Variants of an antibody Fv against a yippee-like protein

The starting design was an antibody Fv modelled against Protein yippee-like from seed plants (Spermatophyta), with the third heavy-chain loop, CDR-H3, at the centre of the interface.

Target sequence: MAGVIGPRLYSCCNCRNEVAVHDDVISKTFQGGNGRAFLFSHAMNVVVGLKEDRQLMTGLHTVADVYCSDCREVLGWKYERAYEETQKYKEGKFILEKSKIVKENW

Starting design: VH: EVQLVESGGGLVQPGRSLRLSCTASGFDFNEDYMSWVRQAPGKGLEWVAEIKWINDKIHTEYAESVKGRFTISRDDSKSIVYLQMNSLRTEDTALYYCTRISPLAVSRFSDPNTVMDVWGKGTTVTVSS VL: DIQMTQSPSSVSASVGDRVTITCRASQSIRMFLNWYQQKPGKAPKLLIYAASYLQSGVPSRFSGSGSGTDFTLTISSLQPEDFASYFCQQDYSSRRTFGGGTKVEME

Folding the sequences together gives this model.
């Protein structure tokens, strides 16, 4: 839609499926296996994988991989559960790795 | 290349004010936290102040020794972090370093653990009558 | 604030020696412990983060270990460029604190 003003978007790096909007960014100071990662309150057009318990530096978490719904590229992970009270702000939230998303409509 | 360049240091009398600046380059300034650390002559390191984003809001934190007297701020359009130092005391005499605070990887599902990974050369503040 | 007690305050060593520096936190900081090297007249340089992870470009003769309250930095075979001061620093608290430093000097 050339010439339409819309929200600033992030799209899958592999297939350009739209997966998040900029306004949903909570934090940009996360790190994944492929570099910088952003915490989002919401993600769209994604598939959430199997839950796994992981002991992180901030305590025990339940996490799941997050995939692009169209091409199945691994985009990041979802925090399903955080067991430490100080970490509960992450529950239900999505990490998308910066290297796995591209800016669109900026 | 990531660089931090401090400026604004000098000789000032006790009770006066001074503003330090730190110009950042070579990285996405708005993605990282920034801090000031000081080192008195012949002494160790003391963290002074930090400015960060939490839930899209600016948050600041200060060492107890400077709280109420110093103010950290940032101008993202210029990639500059400031330290406004009011009511200076002789014990504030030190070399002041600007630092970048960035997340560093420890695992695939890395936490928001933020580390002072890049340091400037520092700018000297001498508070003396 | 979390107190970081570093020992020894200085050590005299020769090239090739194994050097061990310890750092103790006044409360558990889990693995939120960093090590910095500072050469005279220079800014500190990050060596190790999260207790045991080497920063990019740091030689493998440097290693870190520990968790909770007790941490160790080890230089397995001291080199001439390793004569410097070393500082531990915790990231557990919103108010970051450093140890008092350890000066490693030529015997």
């Amino acid at each position: 839609m050339a010439g339409v003003i819309g929200p600033r978007l992030y799209s899958c790096c592999n297939c350009r499926n739209e997966v998040a909007v900029h306004d949903d960014v909570i934090s940009k100071t996360f790190q994944g296996g492929n570099g910088r990662a952003f915490l989002f309150s919401h993600a769209m057009n994604v598939v959430v994988g199997l839950k796994e318990d992981r002991q992180l530096m901030t305590g025990l978490h339940t996490v799941a991989d997050v995939y692009c719904s169209d091409c199945r590229e691994v985009l990041g992970w979802k925090y399903e559960r955080a067991y430490e009270e100080t970490q509960k702000y992450k529950e239900g939230k999505f990490i998308l790795e910066k290297s796995k998303i591209v800016k669109e409509n900026w | 290349e990531v660089q931090l360049v401090e400026s604004g240091g000098g000789l000032v009398q006790p009770g006066r004010s001074l503003r330090l600046s730190c110009t950042a380059s070579g990285f996405d300034f708005n993605e990282d936290y920034m801090s000031w650390v000081r080192q008195a002559p012949g002494k160790g390191l003391e963290w002074v102040a930090e400015i960060k984003w939490i839930n899209d809001k600016i948050h600041t934190e200060y060492a107890e020794s400077v709280k109420g007297r110093f103010t950290i701020s940032r101008d993202d359009s210029k990639s500059i972090v400031y330290l406004q130092m009011n009511s200076l005391r002789t014990e504030d005499t030190a070399l002041y370093y600007c630092t970048r605070i960035s997340p560093l990887a420890v695992s695939r599902f890395s936490d928001p653990n933020t580390v002072m990974d890049v340091w400037g050369k520092g700018t000297t503040v001498t508070v003396s009558s | 604030d979390i107190q970081m007690t570093q020992s020894p305050s200085s050590v005299s060593a020769s090239v090739g020696d194994r050097v061990t520096i310890t750092c103790r936190a006044s409360q558990s900081i889990r693995m939120f412990l960093n090590w910095y090297q500072q050469k005279p007249g220079k800014a500190p340089k990050l060596l190790i983060y999260a207790a045991s992870y080497l920063q990019s470009g740091v030689p493998s003769r440097f290693s870190g270990s520990g968790s909770g309250t007790d941490f160790t930095l080890t230089i397995s075979s001291l080199q001439p460029e390793d004569f410097a001061s070393y500082f531990c620093q915790q990231d557990y608290s919103s108010r970051r604190t450093f140890g008092g430093g350890t000066k490693v000097e030529m015997e």

Binder residues are marked HC (heavy chain) or LC (light chain), and all others belong to the target. Numbering is sequential along each chain and follows no antibody scheme.

In CDR-H3, HC Pro103 lay against target Thr29, Phe30, Gln31 and Arg36, HC Phe109 met Arg54, Val63 and Trp77, and HC Asp111 engaged Thr58 and Lys90. The acidic HC Asp28, HC Glu31 and HC Asp32 of CDR-H1 faced Arg36 and Lys98, while the light chain covered the loop carrying Met57 and Thr58. Every structure, gain, loss and neutral effect here is a computational estimate, not a measurement.

Round 1. The substitution modelled was HC p.Asp32Glu, and it appeared to impair binding. The aspartate had formed a salt bridge with target Arg36, but with glutamate the Fv could not be placed reliably. Since the charge was preserved, the extra methylene probably put the carboxylate in a less useful position.

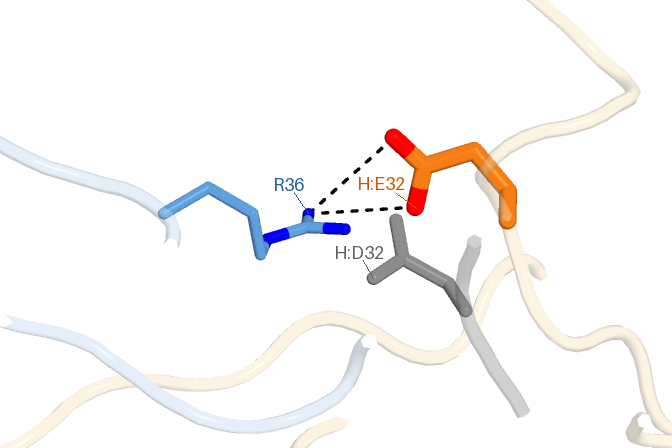
HC p.Asp32Glu beside target Arg36, with the old side chain in gray, the new one in orange and the target in blue. Each close-up shows one of several predicted models, with close polar atoms joined by dashes; the text counts only contacts that most of the models share.

Round 2. The LC p.Arg30Asn variant was predicted to bind less tightly than the current lead, still the starting design. This CDR-L1 arginine had rested against target Thr58 and paired with Glu84. No dependable pose emerged for the variant, but a short, neutral asparagine would plausibly struggle to replace either interaction.

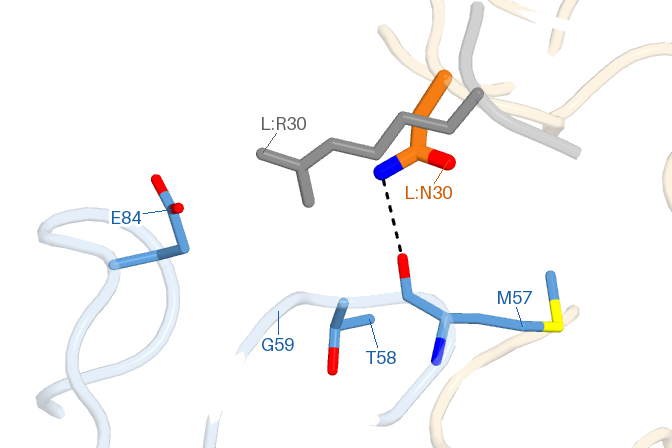
LC p.Arg30Asn with target Met57, Thr58, Gly59 and Glu84.

Round 3. When LC p.Met31Phe was compared with the current lead, its predicted binding was judged worse. The CDR-L1 methionine had only grazed target Met57, and the variant's placement was uncertain. A rigid ring may fit poorly where a flexible chain sat, though so faint a contact explains little.

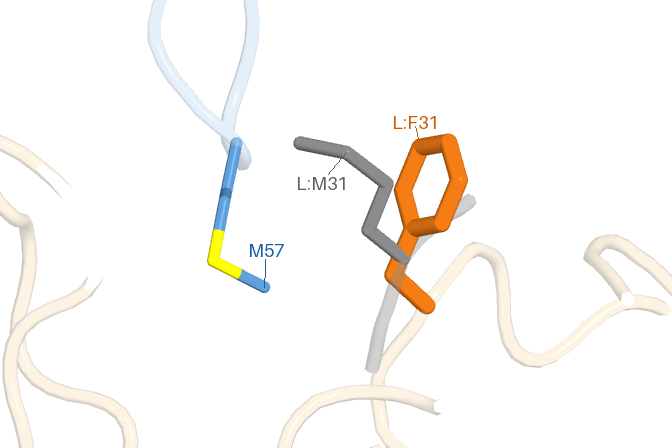
LC p.Met31Phe near target Met57.

Round 4. In modelled binding, HC p.Asp28Glu was essentially unchanged. The salt bridge to target Lys98 dwindled to a marginal contact, which suggests that this pairing contributed little, perhaps because HC Glu31 also engaged the lysine. The starting design remained the current lead.

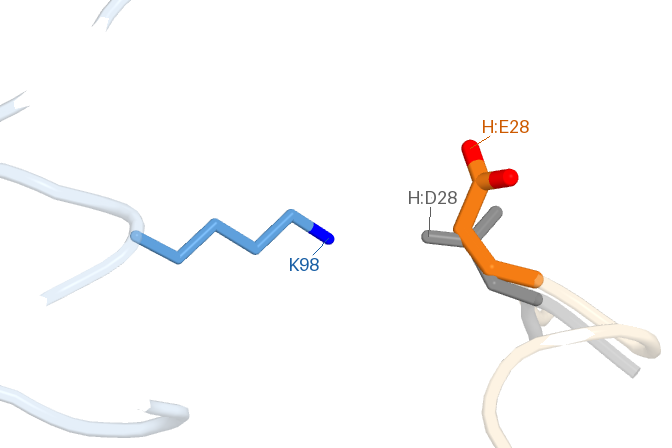
HC p.Asp28Glu beside target Lys98.

Round 5. Following HC p.Asp111Met, predicted affinity fell sharply. The aspartate had nestled against target Leu56 and Thr58, hydrogen-bonded to both the backbone and side chain of Thr58, and formed a salt bridge with Lys90. Methionine cannot reproduce that polar network, a likely reason why the variant found no convincing pose.

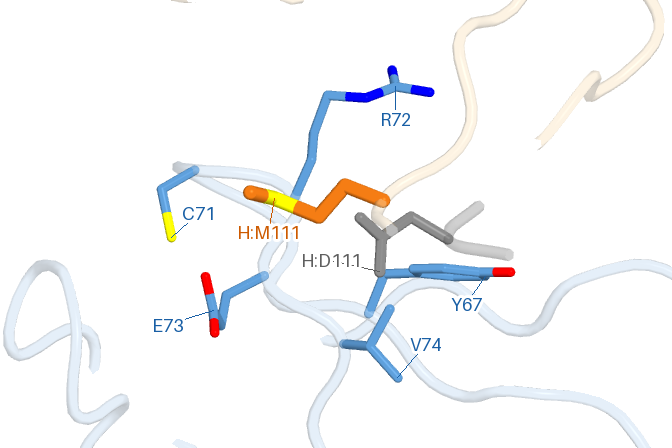
HC p.Asp111Met, with the old binder laid onto the new pose, and target Tyr67, Cys71, Arg72, Glu73 and Val74.

Round 6. In the model, HC p.Tyr33Thr/p.Asn55Val appeared to leave the Fv worse at binding. HC Tyr33 had leaned on target Thr29 and hydrogen-bonded to it, while HC Asn55 in CDR-H2 had brushed Ile26. Losing the tyrosine's reach is a plausible cause, but the new pose was unreliable and the two substitutions could not be separated.

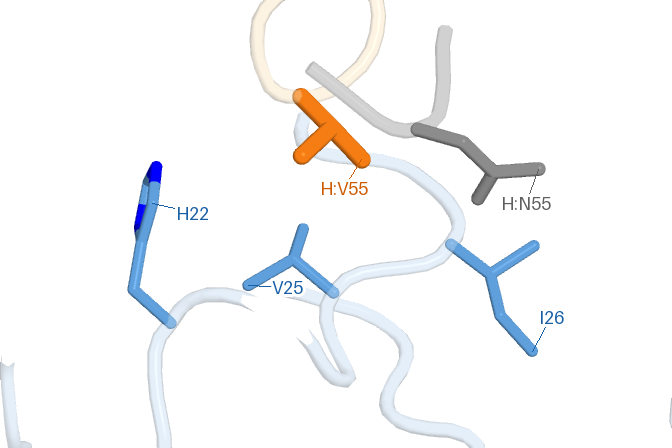
HC p.Asn55Val, with the old binder laid onto the new pose, and target His22, Val25 and Ile26.

Round 7. Here the model carried HC p.Ile101Val, which appeared to enhance binding. Neither side chain made steady contact with the target from this position at the base of CDR-H3. Elsewhere, HC Glu31 settled against target Arg36, and LC Arg30 lost its salt bridge to Glu84. Trimming one carbon may have let the loop seat differently, although the contacts offer no direct explanation. This variant became the current lead.

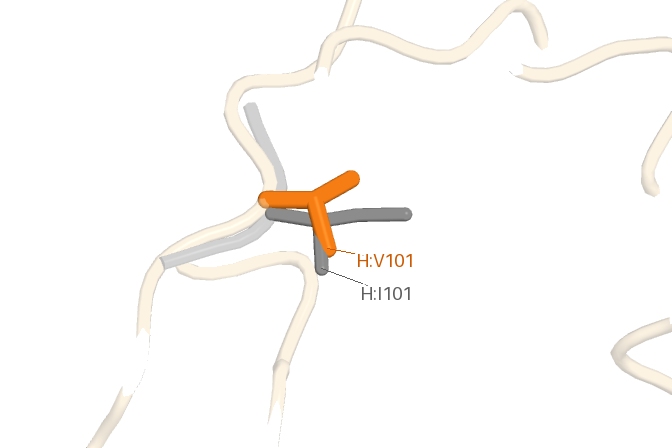
HC p.Ile101Val, with no target residue close enough to draw.

Round 8. On this background, HC p.Asp28Glu was predicted to bind about as tightly as the current lead. The salt bridge to target Lys98 again faded. LC Arg30 regained Glu84, while hydrogen bonds from HC Ser110 to the Gln31 backbone and from LC Arg30 to the Met57 backbone disappeared. These shifts may have been minor or offsetting, and the substitution was not kept.

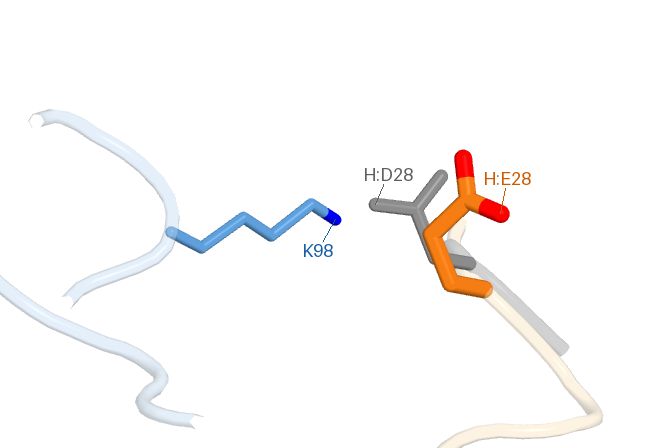
HC p.Asp28Glu with target Lys98.

Round 9. Set against the current lead, HC p.Asp56Gly was judged better in predicted binding. The CDR-H2 aspartate had skimmed target Val25 and Ile26, whereas glycine made no steady contact. HC Trp53 now lay against Val25 and LC Arg30 paired with Glu84, though HC Ala105 lost its packing with Gln31, as did LC Arg30 with Thr58. Removing a charge beside hydrophobic side chains, or freeing the backbone, may have helped the loop settle. The glycine was carried forward with HC Val101.

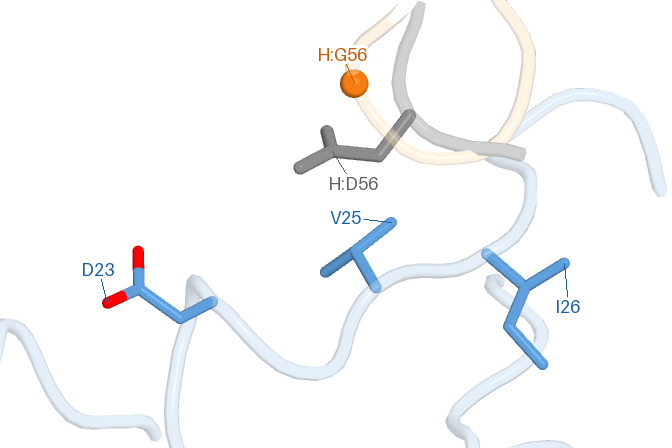
HC p.Asp56Gly near target Asp23, Val25 and Ile26.

Round 10. As for HC p.Asp28Lys/p.Pro103Thr, its computed binding was severely impaired. One substitution turned the acidic partner of target Lys98 into a like charge. The other removed the rigid ring that had fitted against Thr29, Phe30, Gln31 and Arg36. Either or both could explain why the Fv no longer took up a well-defined position.

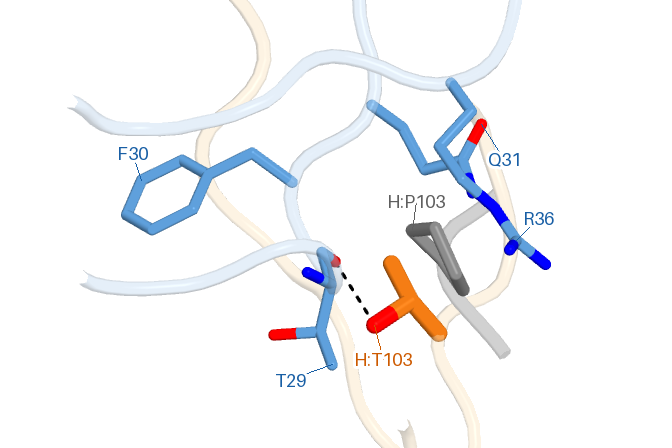
HC p.Pro103Thr with target Thr29, Phe30, Gln31 and Arg36.

Round 11. After HC p.Asp28Gly/p.Asp111Tyr, expected affinity dropped far below that of the current lead. The carboxylates serving target Lys98 and the Thr58–Lys90 site were both gone, and the pose could not be trusted. Round 5 makes the loss of HC Asp111 the stronger suspect, although neither of these substitutions was tried alone.

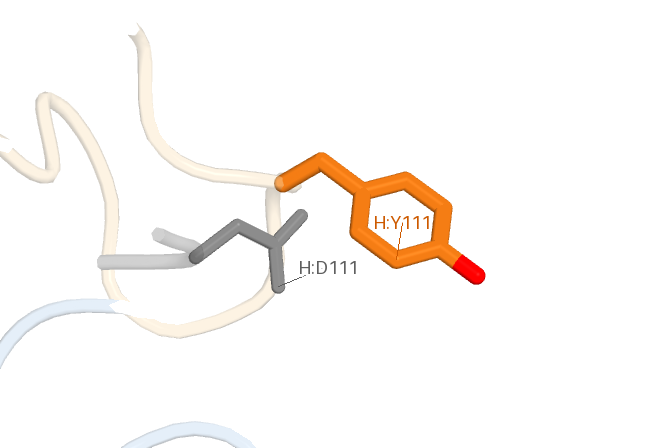
HC p.Asp111Tyr, with the old binder laid onto the new pose and no target residue close enough to draw.

Round 12. As modelled, HC p.Tyr33Leu/p.Ile54Glu left the Fv far worse at binding. The leucine still met target Thr29, and the glutamate, like the isoleucine, only grazed Ile26. However, HC Asp28 lost its salt bridge to Lys98, and HC Glu31 lost its backbone hydrogen bond to Thr29 and its packing against Arg36. New contacts from HC Trp53 to Lys28, HC Ala105 to Gln31 and HC Arg108 to Glu97 apparently did not compensate. The pair may have unsettled CDR-H1, with each substitution's share unknown.

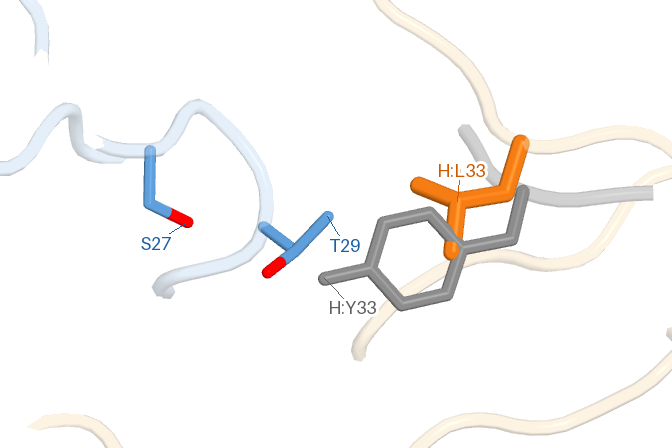
HC p.Tyr33Leu beside target Ser27 and Thr29.

Round 13. The pair modelled was HC p.Asn55Asp/p.Leu104Thr, and it appeared to strengthen binding. HC Asp55 kept the asparagine's backbone-to-backbone hydrogen bond with target Ile26 and now also packed against that residue. HC Thr104, like the leucine, scarcely reached Gln31. Packing returned between HC Ala105 and Gln31, and between LC Arg30 and Thr58. A closer fit across several loops may explain the gain, which cannot be assigned to either substitution. Both joined the current lead.

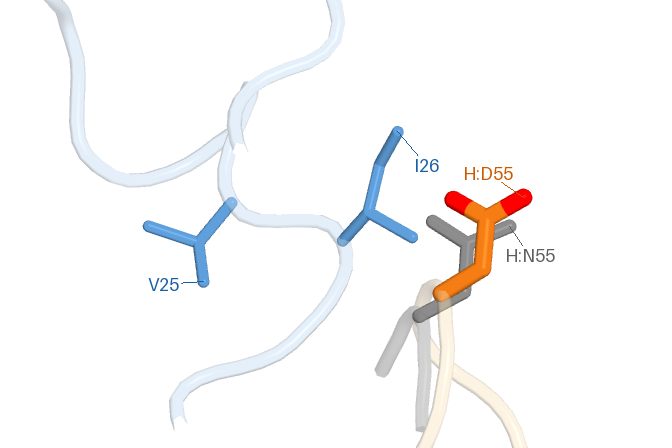
HC p.Asn55Asp with target Val25 and Ile26.

Round 14. Built on that design, HC p.Asp28Glu was predicted to bind about as tightly as the current lead. Once more the salt bridge with target Lys98 gave way to a glancing contact, supporting the view that its exact geometry mattered little. The aspartate stayed.

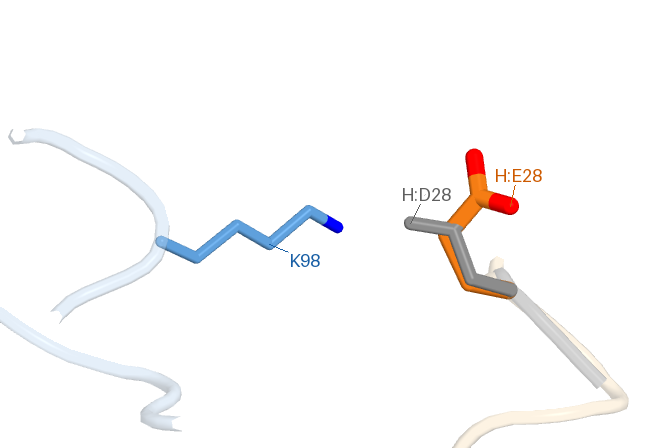
HC p.Asp28Glu near target Lys98.

Round 15. Weighed against the current lead, HC p.Phe109Arg was judged worse in computed binding. The ring had lain among target Arg54, Leu56, Val63 and Trp77. Arginine retained Val63 and Trp77 and added salt bridges to Glu52 and Asp65, but it gave up packing with Leu56 and Arg54 and brought a like charge close to the latter. LC Arg30 also slipped off Thr58. The new ion pairs seemingly did not repay the repulsion and the lost aromatic fit.

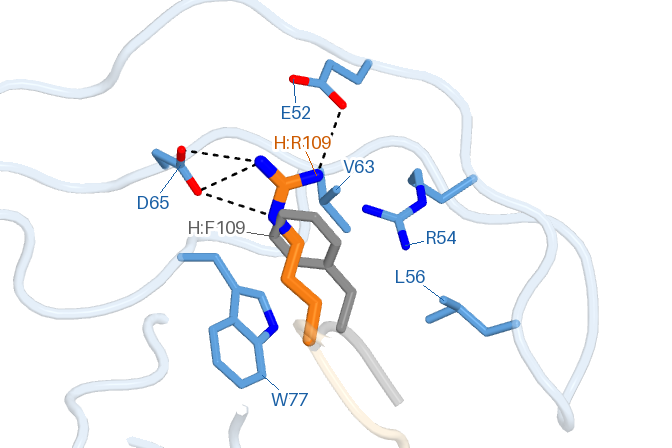
HC p.Phe109Arg among target Glu52, Arg54, Leu56, Val63, Asp65 and Trp77.

Round 16. In the model, HC p.Pro103His/LC p.Arg30Ser appeared to leave the Fv much worse at binding. A larger, polar histidine replaced the proline against target Thr29, Phe30, Gln31 and Arg36. Serine replaced an arginine that had hydrogen-bonded to the Met57 backbone and leaned on Thr58. No reliable pose remained, and both losses may have contributed.

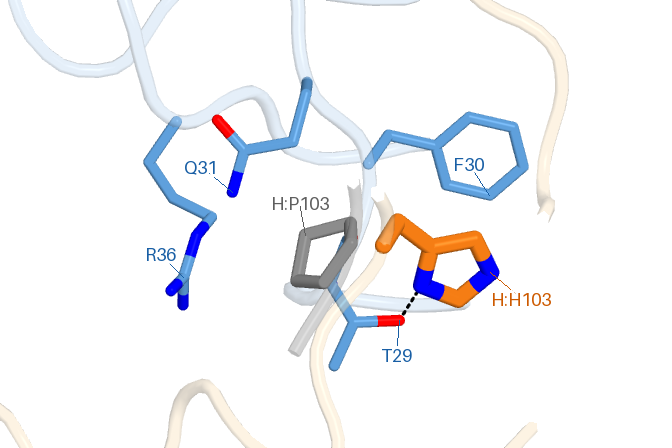
HC p.Pro103His with target Thr29, Phe30, Gln31 and Arg36.

The best design overall came from round 13 and carried HC p.Asn55Asp/p.Asp56Gly/p.Ile101Val/p.Leu104Thr. Its predicted binding was far better than that of the start, and its interface was modelled with moderate confidence.

Final design: VH: EVQLVESGGGLVQPGRSLRLSCTASGFDFNEDYMSWVRQAPGKGLEWVAEIKWIDGKIHTEYAESVKGRFTISRDDSKSIVYLQMNSLRTEDTALYYCTRVSPTAVSRFSDPNTVMDVWGKGTTVTVSS VL: DIQMTQSPSSVSASVGDRVTITCRASQSIRMFLNWYQQKPGKAPKLLIYAASYLQSGVPSRFSGSGSGTDFTLTISSLQPEDFASYFCQQDYSSRRTFGGGTKVEME

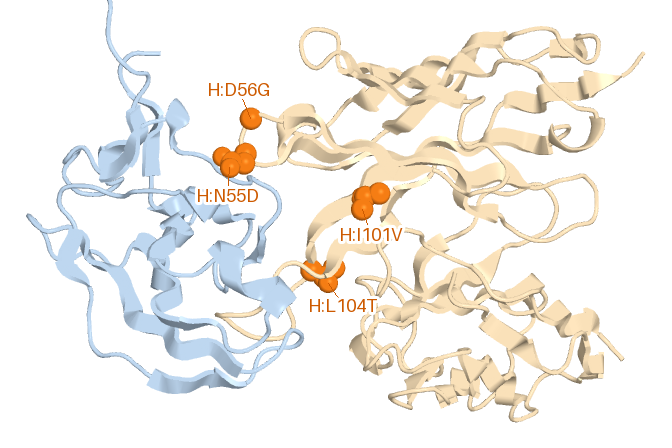
The whole final complex, with the target in pale blue, the binder in pale orange and side chains that differ from the start as orange spheres.

Against this target, the predictions favor a CDR-H3 that offers a carboxylate at HC 111 to Thr58 and Lys90, and an aromatic ring at HC 109 to the patch around Val63 and Trp77. Proline at HC 103 and tyrosine at HC 33, both against Thr29, also look worth keeping, though they were only replaced in pairs with other substitutions. Target Arg36 and Lys98 suit an acidic CDR-H1, with HC Glu31 bridging both, aspartate preferred over glutamate at HC 32, and either acid acceptable at HC 28. Over Met57 and Thr58, the models favor a long arginine at LC 30 and a flexible methionine at LC 31.

Around these contacts, the predictions prefer smaller residues, valine at HC 101 and glycine at HC 56, along with the combination of HC Asp55 and HC Thr104. They argue against removing the HC 111 carboxylate, placing a positive charge beside target Arg54, shortening LC Arg30 or putting a bulky ring at LC 31.